Biochemist: The target is the RNA polymerase sigma-70 region 2 domain-containing protein from Telmatocola sphagniphila.

Target sequence: MLIPMTVPVSIPVLSLEARQQAFVTILPLLETKARFALRDLASPHDREDAVAEVVALAWEHFRQSRPLPASRFIQQIPLFIATVRQRLSSCPV

Starting nanobody sequence: QVQLVESGGGLVQAEGSLRLSCLVSGDVSLPFTIGWYRQAPGKQREFVARIKYSGSTSYADSVRGRFTISKDNSKKTLYLQMGSLQPEDTAVYYCRLVAPRRYWGQGTQVTVSS

Here is the predicted structure of the unmutated complex.
Amino acid sequence: MLIPMTVPVSIPVLSLEARQQAFVTILPLLETKARFALRDLASPHDREDAVAEVVALAWEHFRQSRPLPASRFIQQIPLFIATVRQRLSSCPV
Amino acid sequence: QVQLVESGGGLVQAEGSLRLSCLVSGDVSLPFTIGWYRQAPGKQREFVARIKYSGSTSYADSVRGRFTISKDNSKKTLYLQMGSLQPEDTAVYYCRLVAPRRYWGQGTQVTVSS
């Protein structure tokens, strides 16, 4: 008996799911660092929006990049925060 | 690419209600945050409500208690249930997605007459 040759086209979904799980493990630290670094923003809702932007930017790099150890990626968190700060100070209405 | 299409805006009397919808199409991966902003004529765009990737919600003080944000993942749709509407709520309402990039919809007009 031979193995069925039909395979569902789901391999990209599995790879994406694995990356999402890996990102979830660093997410609490990322949020903690971002929220602390951005605590000087006057509005709480502006602060949470900025934290969400840091998370989204970090995910973009985490997803696109070749796989990095979480410790290496965590070292990039200050850069993501700085990028969001620059966008906030230079963003037109 | 990701596209956001708002709908449900219109003219409503004070103390009335409206439900806005935002259909999200394209490849959107977790984690993402999605929400509503609004801009009244001559004013800066302001935050209204947000659902974070974790599912937690937040609201601007001016709408807390009157507006409810929710989403239906199976329909890829974000909702804003607006109640107890006042003339001050008159604005163009924008859907905003924070995912690999920042995305905005084109907006839907809400007008609250006194």

Structural biologist: Every structure and outcome here is computed, and none has been measured experimentally.

Biochemist: Numbering sequentially along each chain, would swapping the starting nanobody for the L30Y candidate improve binding?

Structural biologist: Yes, it is a predicted improvement, and it becomes the baseline. This CDR1 residue keeps its backbone hydrogen bond to target W59, and the tyrosine also rests against target Q20, probably because its ring reaches farther than leucine. Elsewhere, binder P31 gains contact with target A56, and binder P100 makes a backbone hydrogen bond to target R87.

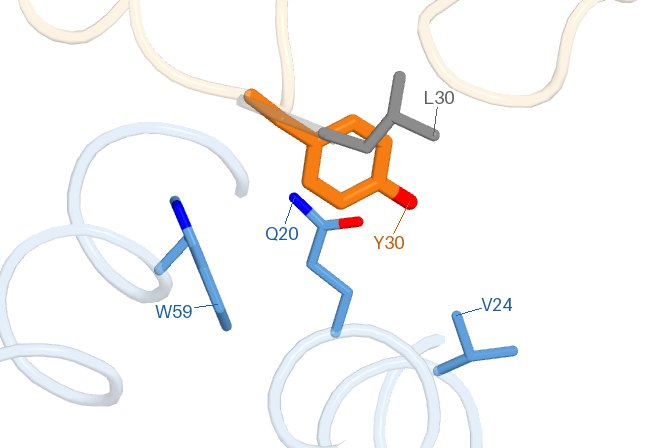
L30Y beside target Q20, V24 and W59, with the old side chain gray, the new one orange and target residues blue. Throughout, dashed lines are the polar contacts of just the one model drawn; a bond that most other predictions lack is treated as absent in the text.

Biochemist: What happens to affinity when Y53W is introduced?

Structural biologist: Predicted affinity falls. The CDR2 tyrosine hydrogen-bonds to target E31 and lies against E31, A52 and V55. Tryptophan is bulkier and lacks that hydroxyl, which may matter, but this candidate cannot be placed reliably enough to tell.

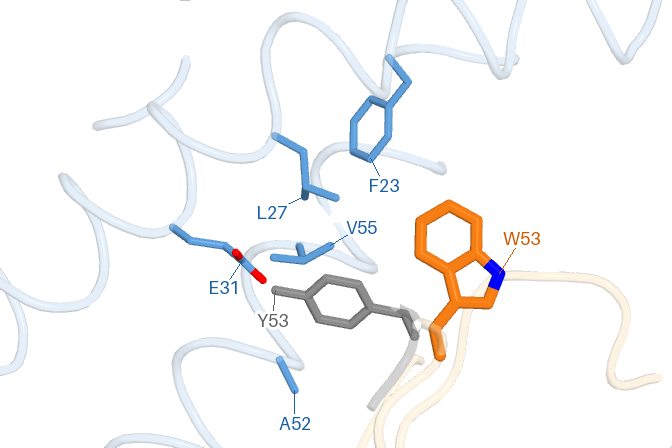
Y53W with target F23, L27, E31, A52 and V55.

Biochemist: Does Y53H make the nanobody less effective at binding?

Structural biologist: Yes, far less effective in the prediction. Histidine is shorter and more polar, so it may struggle to reach target E31 while covering A52 and V55. Again the binding geometry is uncertain, and the tyrosine stays.

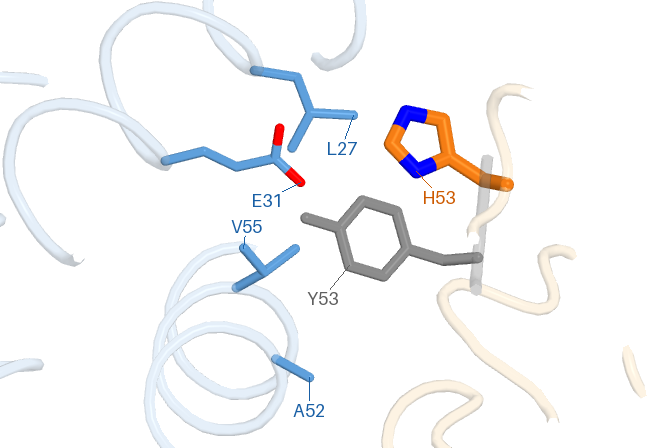
Y53H with target L27, E31, A52 and V55.

Biochemist: Relative to the baseline, is Y30H a tighter or a looser binder?

Structural biologist: Looser, as modelled. Histidine leans on target W59 but gives up the backbone hydrogen bond to it, along with the Q20 contact. Binder P31 also loses target V55 and A56, and binder R102 loses target L88. A salt bridge gained between binder K52 and target E31 apparently cannot make up for that.

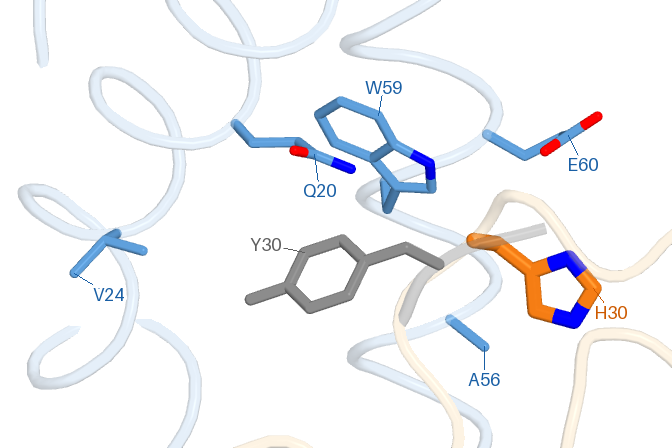
Y30H with target Q20, V24, A56, W59 and E60.

Biochemist: So if I introduce P31F, does binding go down?

Structural biologist: No, predicted binding goes up, and P31F joins the baseline. Proline at this CDR1 position touches target V55, A56 and W59, whereas phenylalanine reaches F23, V24 and L27 while keeping W59. Covering that hydrophobic helical surface with a broad ring plausibly outweighs the loss of binder Y30's backbone hydrogen bond to target W59.

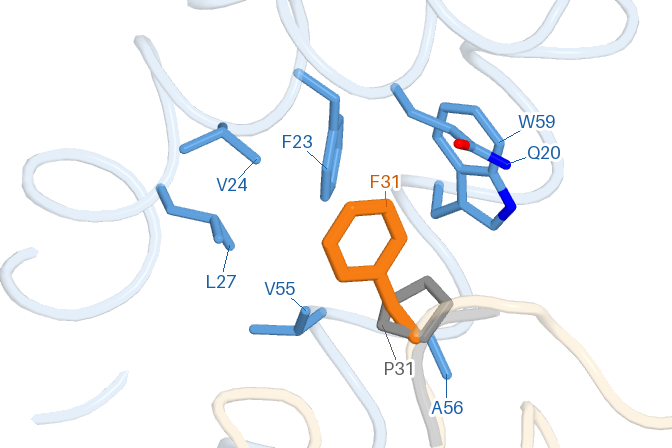
P31F with target Q20, F23, V24, L27, V55, A56 and W59.

Biochemist: How would you categorise T33L: affinity-enhancing, affinity-reducing or neutral?

Structural biologist: Strongly affinity-reducing, by prediction. Both side chains at this CDR1 position meet target A52, but the neighbours suffer. Binder R50 loses its hydrogen bond to the backbone of target H45, and binder Y53 loses its hold on target E31, although binder K52 gains a salt bridge there. I infer that leucine is too bulky for the space.

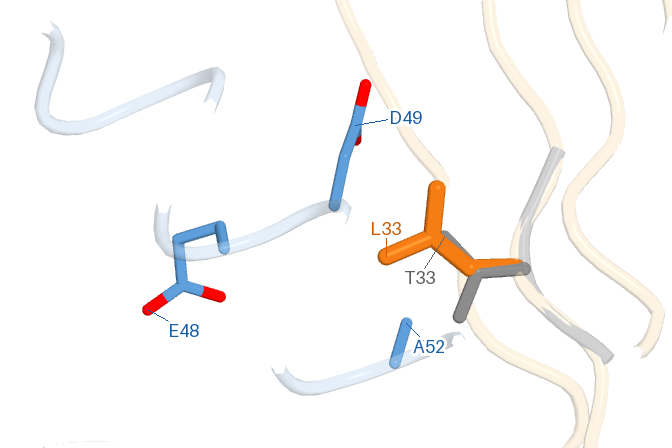
T33L with target E48, D49 and A52.

Biochemist: Would replacing the baseline with F31Y/T33I improve our hit?

Structural biologist: No, it is a large predicted setback, with no dependable placement on the target. Tyrosine adds a hydroxyl to a ring that faces hydrophobic target residues, and isoleucine adds bulk beside target A52. Either could hurt, and their effects cannot be separated here.

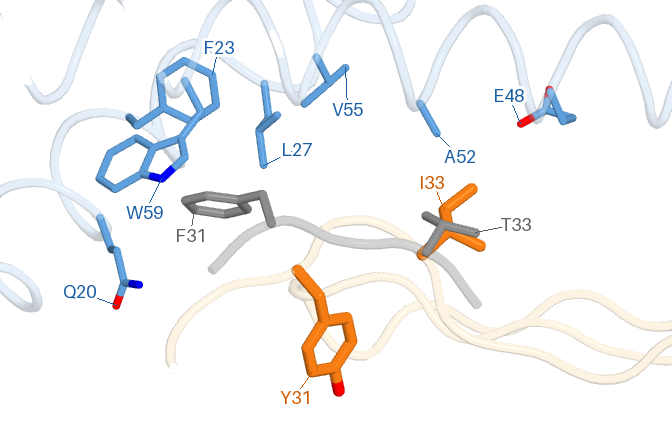
F31Y/T33I with target Q20, F23, L27, E48, A52, V55 and W59.

Biochemist: What does F31L do to affinity?

Structural biologist: Computed affinity falls. Leucine still touches target F23 and W59 but no longer reaches V24 or L27. Being hydrophobic seems insufficient without the breadth of the ring, so phenylalanine stays.

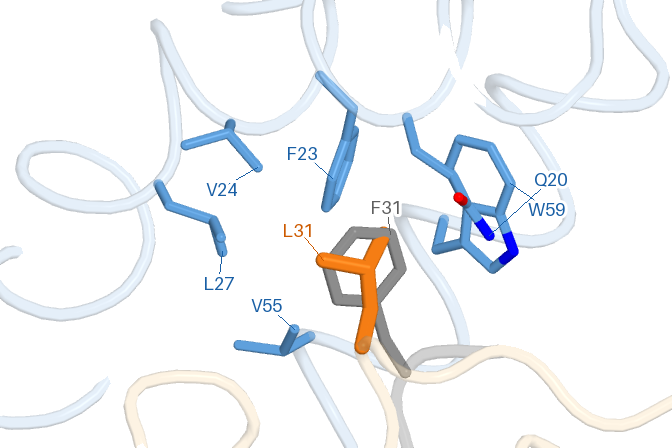
F31L with target Q20, F23, V24, L27, V55 and W59.

Biochemist: Does Y53N leave the binder less effective?

Structural biologist: Yes, it is expected to bind less well. In this baseline the tyrosine lies against target L27, E31, A52 and V55 and hydrogen-bonds to E31. Asparagine makes no lasting contact, presumably because it is too short. Binder K52 gains a salt bridge to target E31, but that does not rescue the candidate.

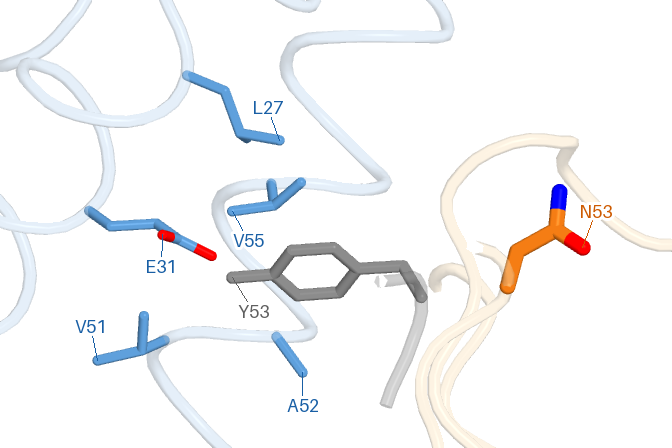
Y53N with target L27, E31, V51, A52 and V55.

Biochemist: Is F32Y/Y53W/P100Q tighter or looser than the baseline?

Structural biologist: Tighter in the prediction, so all three mutations carry forward. The nanobody shifts on the target. Its CDR1 residue 32 makes no persistent contact before or after, and W53 keeps only target L27 from the tyrosine's partners. In CDR3, P100 touches target A56 and L57, whereas Q100 lies against target E60 and makes a backbone hydrogen bond to R87, polar surroundings that may suit glutamine. Binder K52 switches its salt bridge from target E48 to E31, binder R101 meets target R87, and binder T33 eases away from target A52.

Since Y53W alone is unfavorable in an earlier baseline, its effect may depend on context, or the other mutations may outweigh it. None can take individual credit.

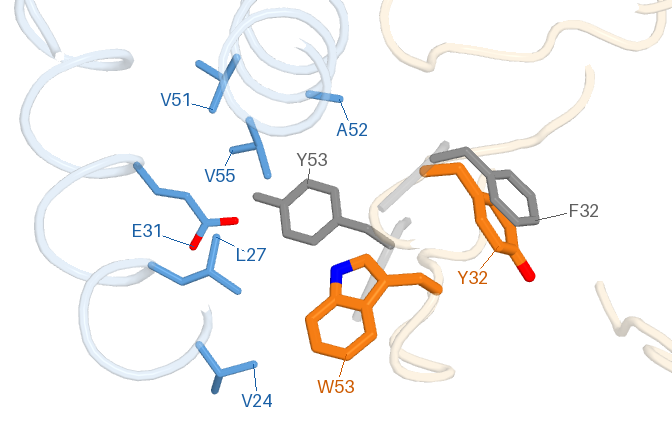
Y53W and F32Y with target V24, L27, E31, V51, A52 and V55.

Biochemist: If I introduce F31D/R96Y, does binding drop?

Structural biologist: Yes, predicted binding drops sharply. Aspartate puts a charge where phenylalanine covers target Q20, F23, V24, L27 and W59. In CDR3, R96Y removes the positive charge that pairs with target D49. Both look costly, but the modelled arrangement is too uncertain to show what either new residue does.

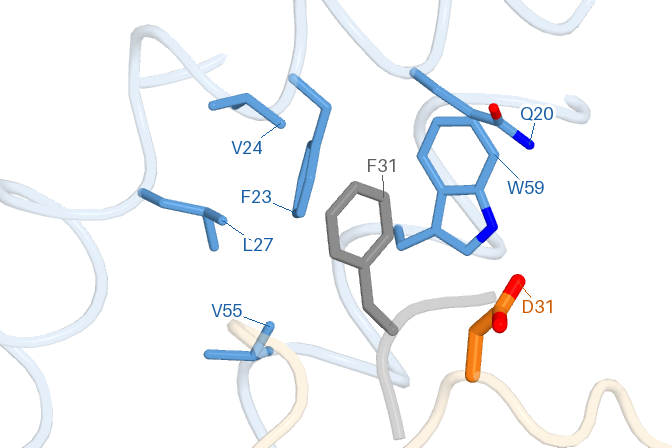
F31D, with the candidate laid onto the earlier design's pose, beside target Q20, F23, V24, L27, V55 and W59.

Biochemist: Is T33S/R101G affinity-enhancing, affinity-reducing or neutral?

Structural biologist: Affinity-enhancing, as computed, and it becomes the baseline. Serine, like threonine, only grazes target A52. Binder R101 in CDR3 touches target R87, bringing two positive charges together, and glycine gives up that contact along with the charge. Binder R102 gains a hydrogen bond to the backbone of target R87, and binder F31 gains target V55. Relief of repulsion is a plausible reason, though the serine may contribute too.

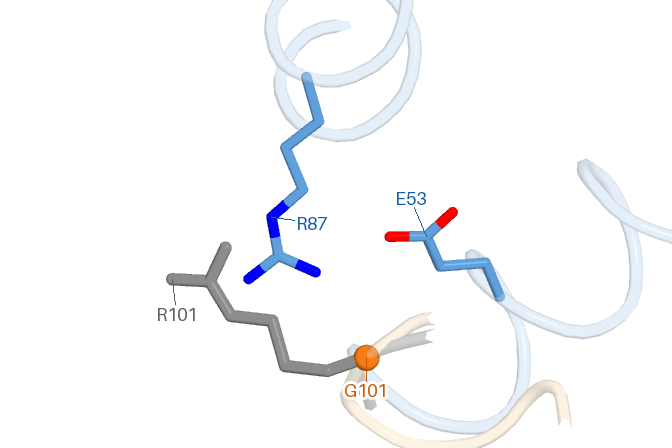
R101G with target E53 and R87.

Biochemist: Would trading the baseline for S33P be an improvement?

Structural biologist: No, a large setback is predicted. Proline sits more firmly on target A52, and binder Y32 gains contacts with target A56 and E60. However, hydrogen bonds disappear between binder S29 and target E60 and between binder R50 and target H45, while binder R102 stops packing against target E53. Proline's rigid backbone may distort the way the loops sit.

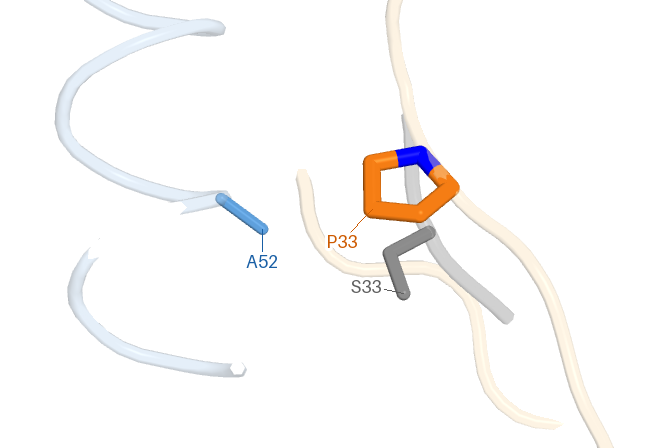
S33P with target A52.

Biochemist: What happens to affinity with F31A?

Structural biologist: It falls steeply in the prediction. Phenylalanine now spans target F23, V24, L27, V55 and W59, and alanine keeps no stable contact at all. A methyl group presumably leaves that hydrophobic patch uncovered.

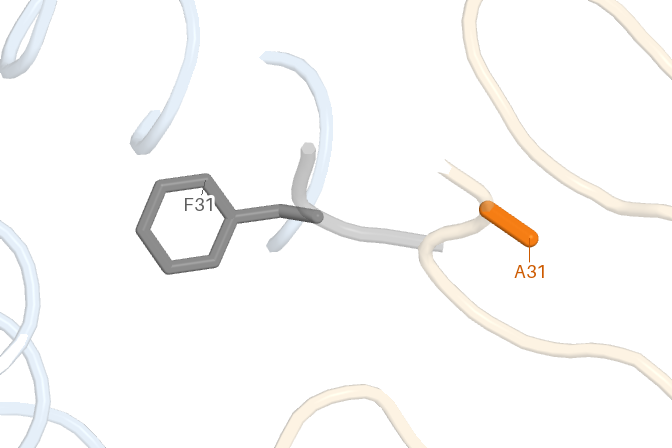
F31A, with the old binder laid onto the new pose and no target residue close enough to be drawn.

Biochemist: Does F31L make this baseline less effective at binding?

Structural biologist: Yes, far less effective, as modelled. Leucine retains target F23, V55 and W59 but again misses V24 and L27, which suggests that reaching those two matters. The contacts do not explain why the penalty is larger in this baseline.

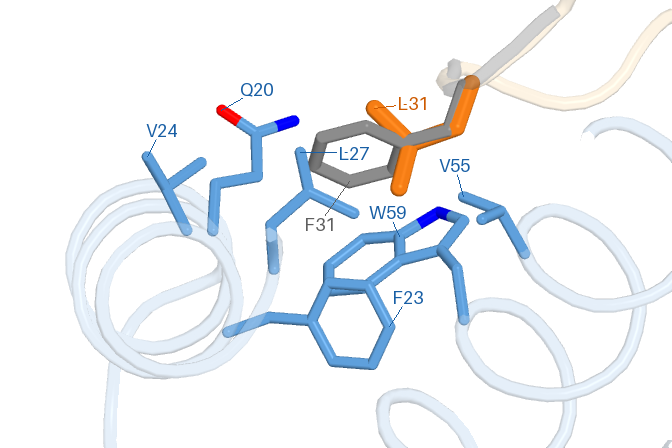
F31L with target Q20, F23, V24, L27, V55 and W59.

Biochemist: Compared with the baseline, does S33N/A99G/R102Q bind more tightly or more loosely?

Structural biologist: Much more loosely, by prediction. Asparagine presses on target A52 where serine only brushes it. In CDR3, residue 99 stays marginal, skimming target A52 and A56 instead of E53 and A56. Binder R102 has a salt bridge to target E53 and hydrogen bonds to the backbones of R87 and C91, but neutral glutamine offers only a hydrogen bond to E53. Binder Q100 also loses its backbone bond to target R87. Losing the arginine looks expensive, although crowding at 33 or a floppier loop could share the blame.

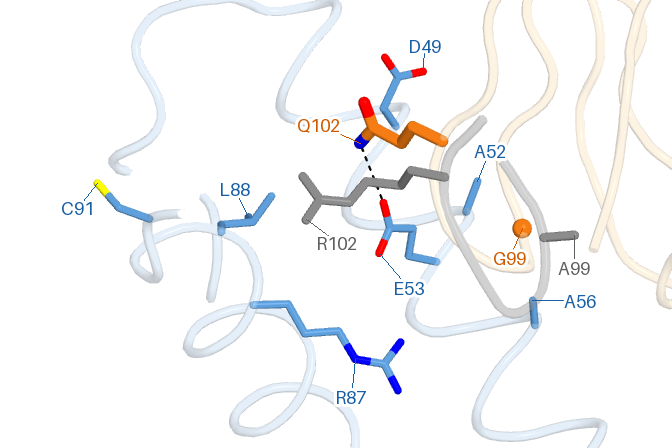
R102Q and A99G with target D49, A52, E53, A56, R87, L88 and C91.

Biochemist: Which design comes out best overall?

Structural biologist: The one carrying L30Y/P31F/F32Y/T33S/Y53W/P100Q/R101G. It is predicted to bind far better than the starting nanobody, and its interface is modelled with confidence.

Final sequence: QVQLVESGGGLVQAEGSLRLSCLVSGDVSYFYSIGWYRQAPGKQREFVARIKWSGSTSYADSVRGRFTISKDNSKKTLYLQMGSLQPEDTAVYYCRLVAQGRYWGQGTQVTVSS

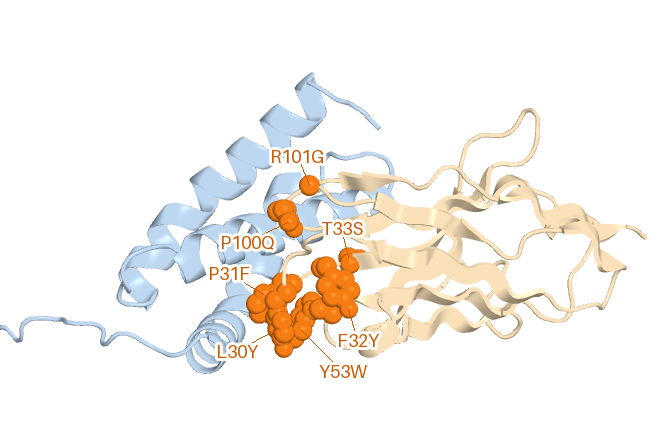
The whole final complex, with the target pale blue, the binder pale orange and side chains that differ from the start as orange spheres.

Biochemist: What does this target want from a binder?

Structural biologist: The predictions favor aromatic side chains over its hydrophobic helical face. The clearest case is phenylalanine at binder position 31, covering target F23, V24, L27, V55 and W59. Beside it, tyrosine at 30 reaches target Q20 and fares better than leucine or histidine. Binder position 53 suits a large ring near target L27: tyrosine beats every single replacement tried, and tryptophan advances only alongside F32Y/P100Q.

They also favor positive charges facing the target's acidic residues. Binder R50 and R96 pair with target D49, binder K52 with target E31, and binder R102 with target E53, though no candidate tests these individually. Hydrogen bonds run from binder S29 to target E60, from binder Q100 to target R87, and from binder R102 to target R87 and C91. The framework takes part too, with Y37 bonding to target D49 and F47 resting on target H45.

Binder position 33 appears best kept small, as serine or threonine, since every candidate with a larger residue or proline there fares much worse. The predictions also argue against shrinking binder residue 31 or 53. More tentatively, because the evidence comes from combined mutations, they discourage adding polarity at 31, removing the arginines at 96 and 102, or keeping a positive charge at 101 next to target R87.